# Reading a minibinder's interface with CheD, side chain by side chain

Let us begin with a phenylalanine. It sat in a loop of our target, the probable chemoreceptor glutamine deamidase CheD from Pseudomonadaceae, where both helices of a 76-residue minibinder reached its ring.

Here is the target: MARVVEYFLQPGDVVFGGRQMRLCTVLGSCVALVFWHPQRLLGGMCHYMLPRQRSQGVGNLNGRYAADALALLLECIHRAGARPEQFEVSLFGGADMFPGIKRCNGIGIGQQNVDAARSLIQAHGLQCRVYHVGGRGHRHLVFDVSTGRLQLNHVNSLLKVFEAPKSHA

And here is the starting binder: NLSRAGRERAAELRRQMKELRINHRYDVEALQLRYEEGGPGGLTEAEFRRNRRQLDADYRAQDDALQRQLDAVLAQ

Backbone model:
């Protein structure tokens, strides 16, 4: 009998695998993208902290940046012999964690991270199933690859559970 | 001599404090990277130092509030 293997993602982590996996993370201003394949029961998650705003030509992909985190997930999907459009995509995080921090002519980093994810999703022709972004307070996210179930605890909110579409039932 | 409800509330408060600590560390790292990367819309040194002090102060205030709630539960 296969056991559930639990992974806790830190900033920059990208994890992808099969139905035995449970992926967990905590999100303040950072964003998680979740990919789930309902037929093959494959899935992955990334946890990035910054939009694409670094110097050109800086080394290998760095999952702390939105575009790189997605690129790393797409590499995993392609190595698994799948295509990105076969996955359901969900987006979480991007809270305004520290509202006492003044912003000069810009939006807060949480909203910048959300905007980056929306642009990347659109640019790759992906469709997002679940959006739970912005606001105040951190999020605790659990993703079960075997079922596609997403559980979200957002500070001062009721526990939210997002069940897989009927194609998995 | 805590009730079941008291034990559950204490566990929840401890979890929230751990999550707050983790997210503070992440936001400090993000602020540092914004400063180091620079470019249009980047942080000046003065902005970085001010934002860092505010991040730490906001964390401390939130942690103190959770600790007071936890202390109240444990005193029941």
């Amino acid at each position: 009998m296969a056991r559930v293997v639990e992974y806790f993602l830190q900033p920059g982590d990208v994890v992808f695998g099969g139905r035995q996996m449970r992926l967990c993370t905590v999100l303040g201003s950072c964003v998680a993208l979740v990919f789930w394949h309902p037929q093959r029961l494959l899935g992955g998650m990334c946890h990035y902290m910054l939009p694409r705003q670094r110097s050109q030509g800086v080394g290998n992909l760095n999952g702390r940046y939105a575009a790189d985190a997605l690129a790393l997930l797409l590499e995993c999907i392609h190595r698994a012999g799948a295509r990105p459009e076969q996955f359901e995509v969900s987006l979480f995080g991007g809270a305004d964690m520290f509202p006492g921090i003044k912003r000069c002519n810009g939006i807060g980093i949480g909203q910048q991270n959300v905007d980056a994810a929306r642009s990347l999703i659109q640019a790759h022709g992906l469709q997002c199933r679940v959006y739970h972004v912005g606001g105040r307070g951190h999020r605790h996210l659990v993703f079960d690859v075997s079922t596609g179930r997403l559980q979200l605890n957002h500070v001062n909110s009721l526990l939210k559970v997002f069940e897989a579409p009927k194609s998995h039932a | 001599n805590l009730s079941r409800a008291g034990r559950e509330r204490a566990a929840e408060l401890r979890r929230q404090m751990k999550e707050l600590r983790i997210n503070h560390r992440y936001d400090v790292e993000a602020l540092q990277l914004r400063y180091e990367e620079g470019g249009p819309g980047g942080l000046t040194e003065a902005e970085f130092r001010r934002n860092r002090r505010q991040l730490d102060a906001d964390y401390r205030a939130q942690d103190d509030a959770l600790q007071r709630q936890l202390d109240a539960v444990l005193a029941q």

Every structure and outcome I describe came from a structure prediction model, without measurement, so real binding may differ. Each mutant was built on, and compared with, the best design so far, which I will call the template.

## L33Y

L33, in the binder's first helix, rested against target L50. With tyrosine there, predicted binding was far weaker. The mutant could not be placed reliably on the target, so I can only suggest that the large, polar-tipped ring did not fit where leucine had.

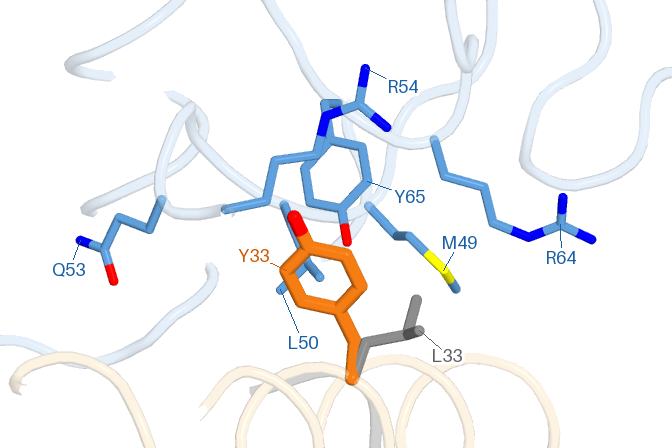
L33Y laid onto the template's pose, with the old side chain gray, the new one orange, and target M49, L50, R54 and Y65 blue. In every panel, a dashed line is a polar contact in that particular model; the description keeps to bonds found in a majority of the models.

## R50D

This substitution reversed the charge of binder R50, a second-helix residue with no lasting target contact. Predicted affinity was essentially unchanged, and the template stayed. Aspartate found no partner either, which probably explains the indifference.

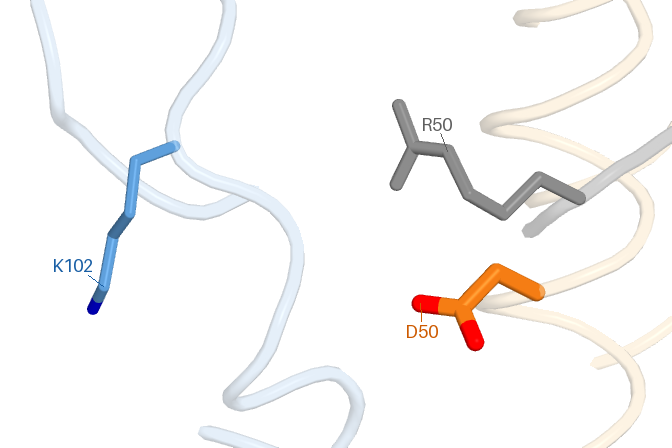
R50D, shown with target K102.

## Y26F

Back in the first helix, binder Y26 lay against target P11 and H47, and phenylalanine removed only its hydroxyl. The modelled interface improved, and this mutant became the template. F26 kept those partners and added target F8, Q10 and V26. Nearby, binder I22 met target F8 and V26, while binder E19 moved its hydrogen bond from target H138 to H140. Presumably the ring settled more easily into this largely nonpolar patch with no hydroxyl to accommodate.

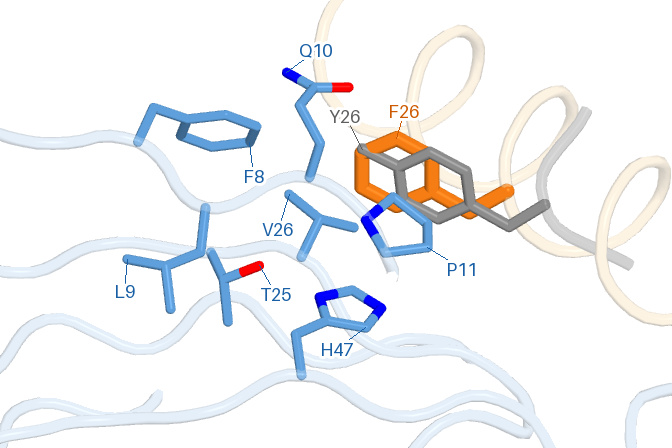
Y26F among target F8, Q10, P11, V26 and H47.

## D27N

Binder D27 hydrogen-bonded to the side chain and backbone of target S29 and leaned on M97 and F98, our opening phenylalanine. Exchanging it for the neutral amide left predicted binding about the same, and the substitution was not kept. N27 retained only target M97, suggesting that the S29 bonds brought little net benefit.

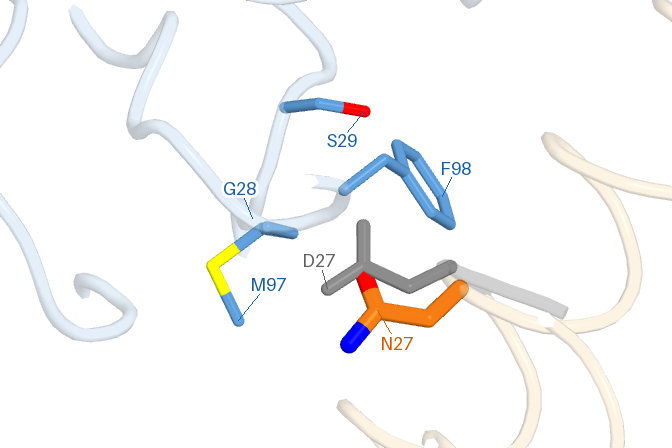
D27N beside target G28, S29, M97 and F98.

## N23D+E29M

In the first helix, binder N23 hydrogen-bonded to the backbone of target G28 and touched H138, while binder E29 grazed target P11 and M49. When they became aspartate and methionine, predicted affinity fell sharply. D23 kept target H138 but lost the backbone bond, and M29 settled on target P11. Aspartate cannot donate a hydrogen bond as asparagine does, which may have mattered, but either substitution could have been responsible.

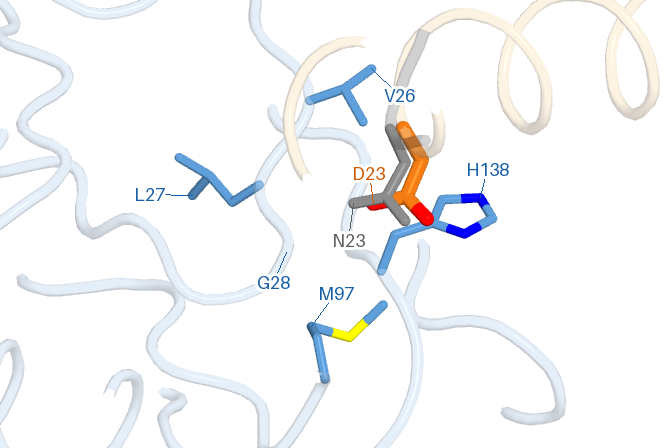
N23D near target V26, G28 and H138.

## R15N+E29I

Binder R15, early in the first helix, brushed target H140 and N153. It became asparagine, while E29, at the edge of target P11 and M49, became isoleucine. The pair was computed to be strongly unfavorable. I29 packed against both neighbors, but N15 had no stable partner, and the hydrogen bonds to target H140 and G28 disappeared. Closer local packing apparently could not offset the losses along the helix.

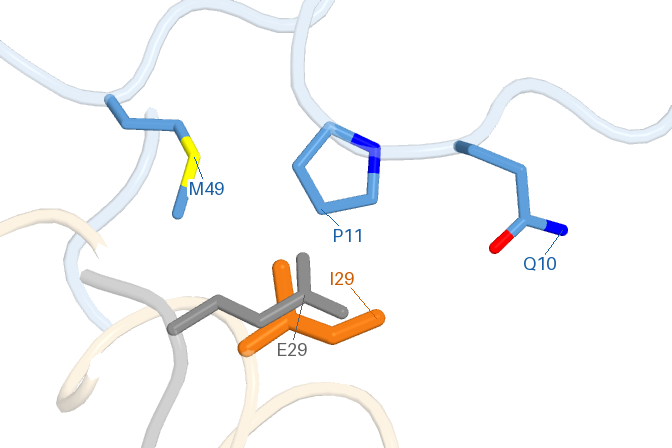
E29I with target Q10, P11 and M49.

## D27P+L31F

Here proline replaced binder D27, the partner of target S29, M97 and F98, and phenylalanine replaced binder L31, which also touched F98. The modelled interface deteriorated severely, leaving no trustworthy arrangement to inspect. Proline lacks the backbone hydrogen that a helix needs, making it my first suspect, although the larger ring might also have crowded target F98.

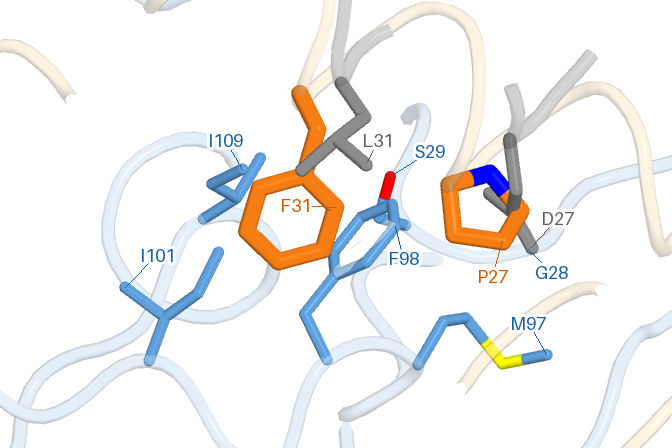
D27P+L31F laid onto the template's pose, with target S29, M97, F98, I101 and I109.

## L33I+G38E

In this template, binder L33 nestled among target M49, L50, R64 and Y65, and G38, in the binder's connecting loop, skimmed target R54. Isoleucine and glutamate at these positions made predicted binding weaker. I33 held only target L50, and E38 still hardly reached R54 despite their opposite charges. Isoleucine branches closer to the backbone than leucine and may have filled the space less well.

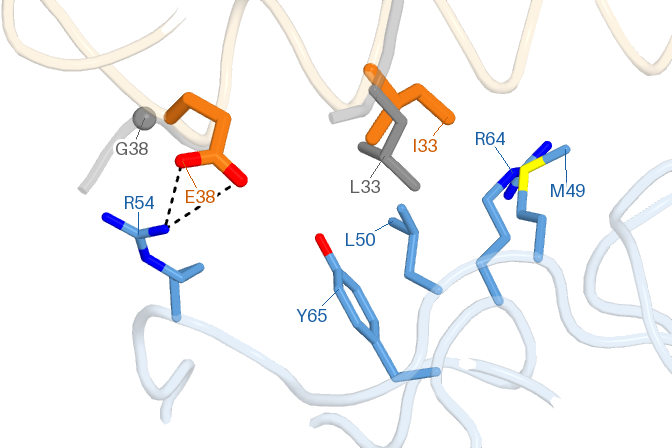
L33I+G38E with target M49, L50, R54, R64 and Y65.

## L33M+L55F

What about methionine in that same space, together with phenylalanine for binder L55, which met target F98 from the second helix? Predicted affinity fell. M33 kept target M49, L50 and R64 but lost Y65, and F55 stayed on F98. The hydrogen bonds to target G28 and S29 also went, so the binder may have shifted to accommodate the new shapes.

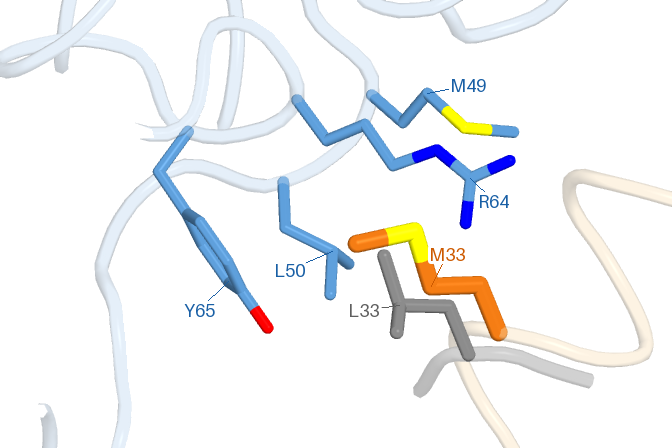
L33M among target M49, L50, R64 and Y65.

## E29V

Now binder E29, only lightly in touch with target P11 and M49, changed alone, to valine. This was computed to be highly unfavorable. V29 packed against target M49, but the binder lost hydrogen bonds to target G28 and Q10, and its F26 parted from target F8.

Notice that methionine, isoleucine and valine here all accompanied large losses. Glutamate had formed a salt bridge with target R64 in the starting design, so perhaps its charge still helped, or perhaps nonpolar replacements pulled the helix out of position.

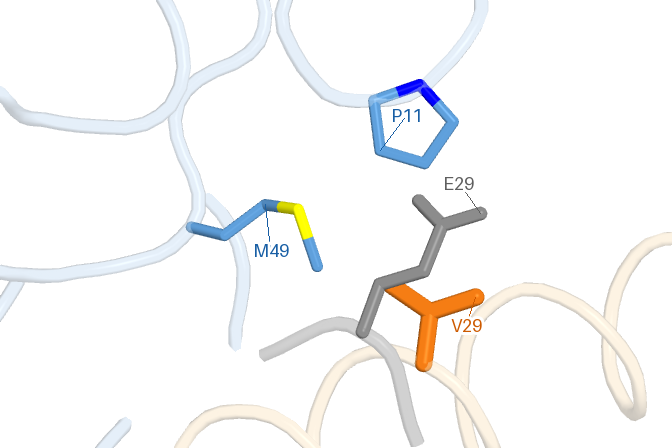
E29V beside target P11 and M49.

## R15T+G42Y

Threonine replaced binder R15, on the fringe of target H140 and N153, and tyrosine replaced binder G42, whose loop backbone hydrogen-bonded to target R103. The modelled interface deteriorated. T15 made no persistent contact, and Y42 merely brushed R103, without the bond. Glycine may have allowed a loop shape that tyrosine resisted, though losing the arginine could also have contributed.

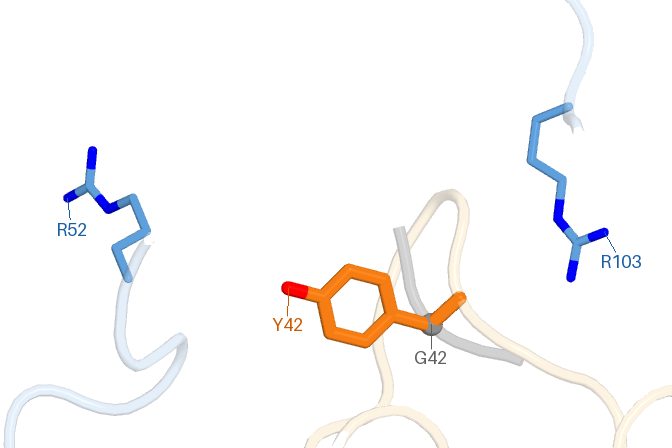
G42Y with target R52 and R103.

## E19H+R34I

These substitutions lay far apart on the first helix. Binder E19 hydrogen-bonded to target H140; binder R34 touched target I109 and bonded to Q112, but sat near the target's positively charged R103. With histidine and isoleucine in place, predicted affinity rose, and both entered the template.

H19 packed against target V26 and H140, and I34 against target L50 and I109, although binder D27 lost its bonds to target S29. Relief of charge repulsion and added nonpolar packing are both plausible reasons, and I cannot divide the credit.

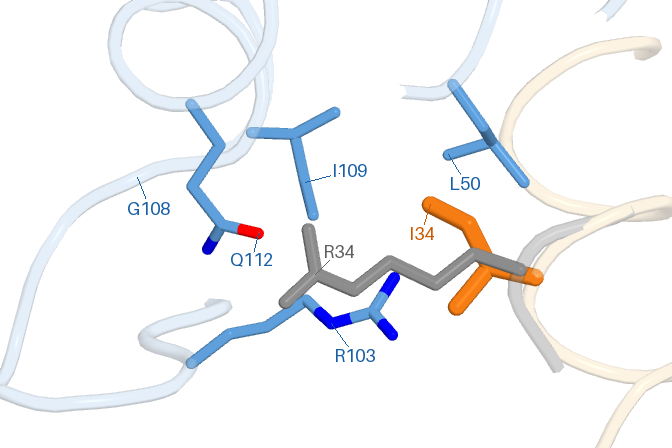
R34I among target L50, R103, I109 and Q112.

## R15Q+L43S

Binder R15, now without a regular partner, became glutamine, and L43, which lay against target I101 from the binder's loop, became serine. Predicted binding was weaker. Q15 remained unengaged, and S43 scarcely reached I101, pointing tentatively to lost hydrophobic contact.

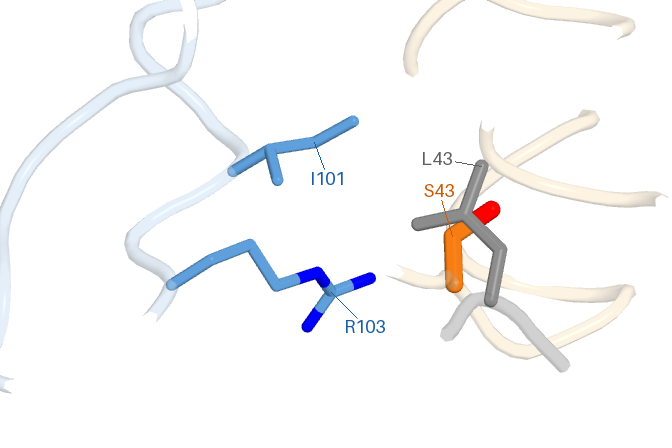
L43S near target I101 and R103.

## L43A

Binder L43, the partner of target I101, was then shortened to alanine on its own. The substitution was computed to be unfavorable. A43 still touched I101, but a methyl group buries less surface than leucine. Taken with the serine mutant, this suggested that the loop needed nonpolar bulk here.

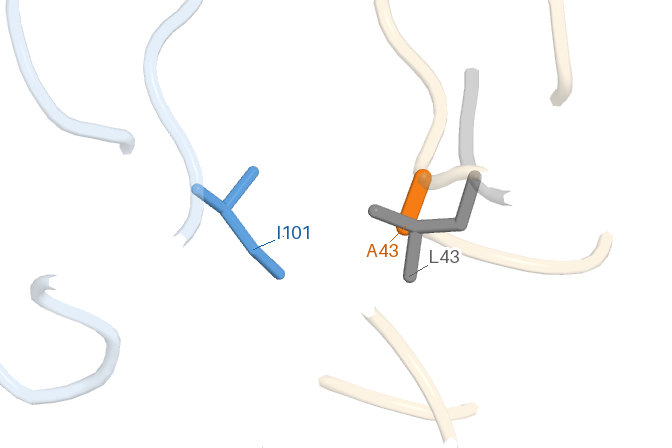
L43A beside target I101.

## E37F+L43I

At the end of the first helix, binder E37 lay against target R54 and Y65 and hydrogen-bonded to the latter. It became phenylalanine, while binder L43, on target I101, became isoleucine. Predicted affinity fell steeply. I43 preserved its contact, but F37 lost Y65 and only grazed R54, and distant contacts with target V26, G28 and H138 slipped. I suspect the loss of glutamate's polar anchor, although it was never changed alone.

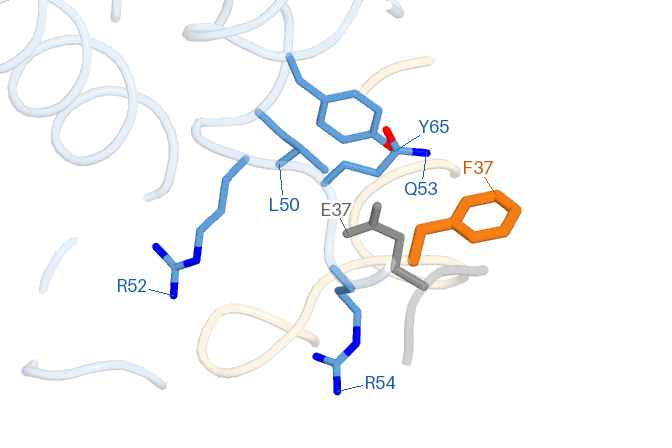
E37F with target L50, R52, Q53, R54 and Y65.

## A30L

Binder A30, in the first helix, offered target F98 just a methyl group. Leucine made predicted binding stronger and was carried into the template. L30 reached target M49 and L50 while keeping F98. It probably filled a hydrophobic gap between those loops, outweighing the loss of binder N23's bond to target G28.

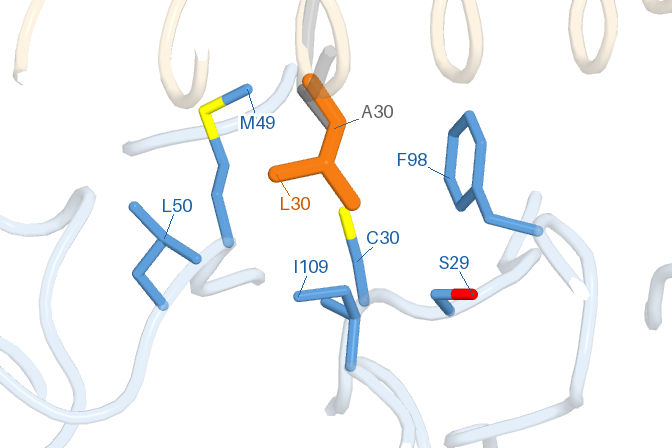
A30L among target M49, L50, F98 and I109.

## N23A+F26H

Alanine replaced binder N23, which touched target V26 and H138, and histidine replaced binder F26, surrounded by target F8, Q10, P11, V26 and H47. The modelled interface deteriorated. A23 kept only target H138. H26 gained hydrogen bonds to target Q10 and the V26 backbone but lost F8. Those bonds may not have repaid the cost of burying a polar ring, echoing the tyrosine comparison, though trimming N23 could have contributed.

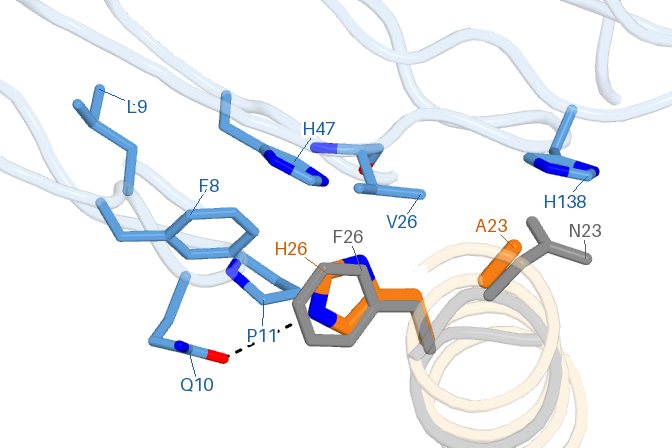
N23A+F26H with target F8, Q10, P11, V26, H47 and H138.

## L55F

Binder L55, against target F98, now became phenylalanine without an accompanying substitution. Predicted affinity fell, and leucine stayed. F55 still touched F98, so the contacts did not explain the loss.

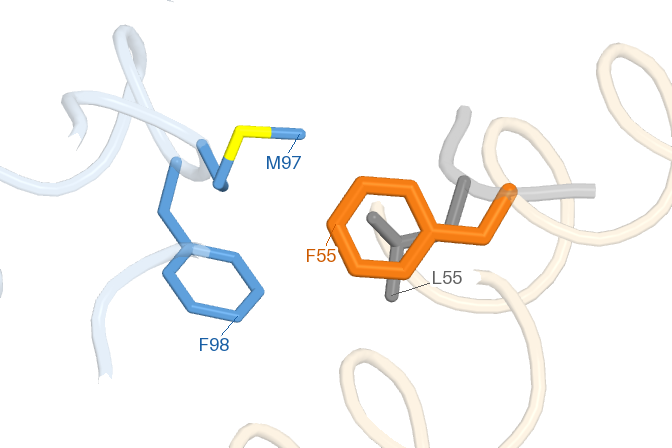
L55F beside target M97 and F98.

## What CheD asked of a binder

The best design was the A30L mutant, which carried E19H+Y26F+A30L+R34I. Its predicted binding was far stronger than the starting binder's, and its interface was modelled with confidence.

Here is its sequence: NLSRAGRERAAELRRQMKHLRINHRFDVELLQLIYEEGGPGGLTEAEFRRNRRQLDADYRAQDDALQRQLDAVLAQ

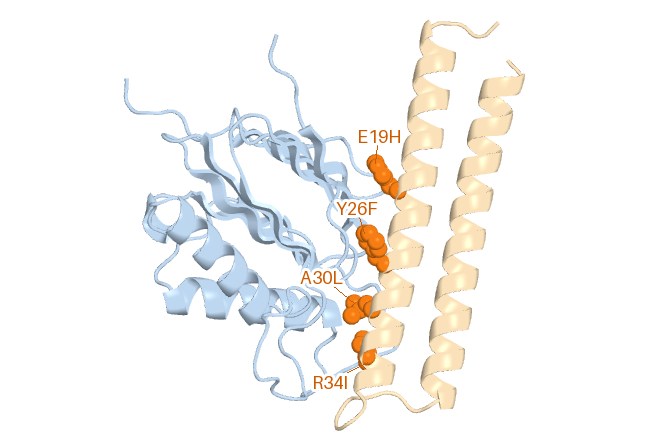
The whole complex, with the target pale blue, the binder pale orange, and the side chains of E19H+Y26F+A30L+R34I as orange spheres.

So what should you take away? The predictions favored a nonpolar face along the binder's first helix: phenylalanine at 26 against target F8, P11, V26 and H47, leucine at 30 spanning target M49, L50 and F98, and leucine at 33 beside it. Binder H19 and I34, favored as a pair, extended that face toward target H140 and I109. Leucines at binder positions 43 and 55 covered target I101 and F98.

Around that core, the predictions favored keeping binder E29 and, on the evidence of paired substitutions only, R15, N23, E37 and G42. They argued against nonpolar residues at 29, tyrosine at 33, phenylalanine at 55, small side chains at 43, polar rings at 26 and, probably, proline within the helix. In these models, CheD preferred hydrophobic side chains sized to their spaces, with the flanking glutamates left in place.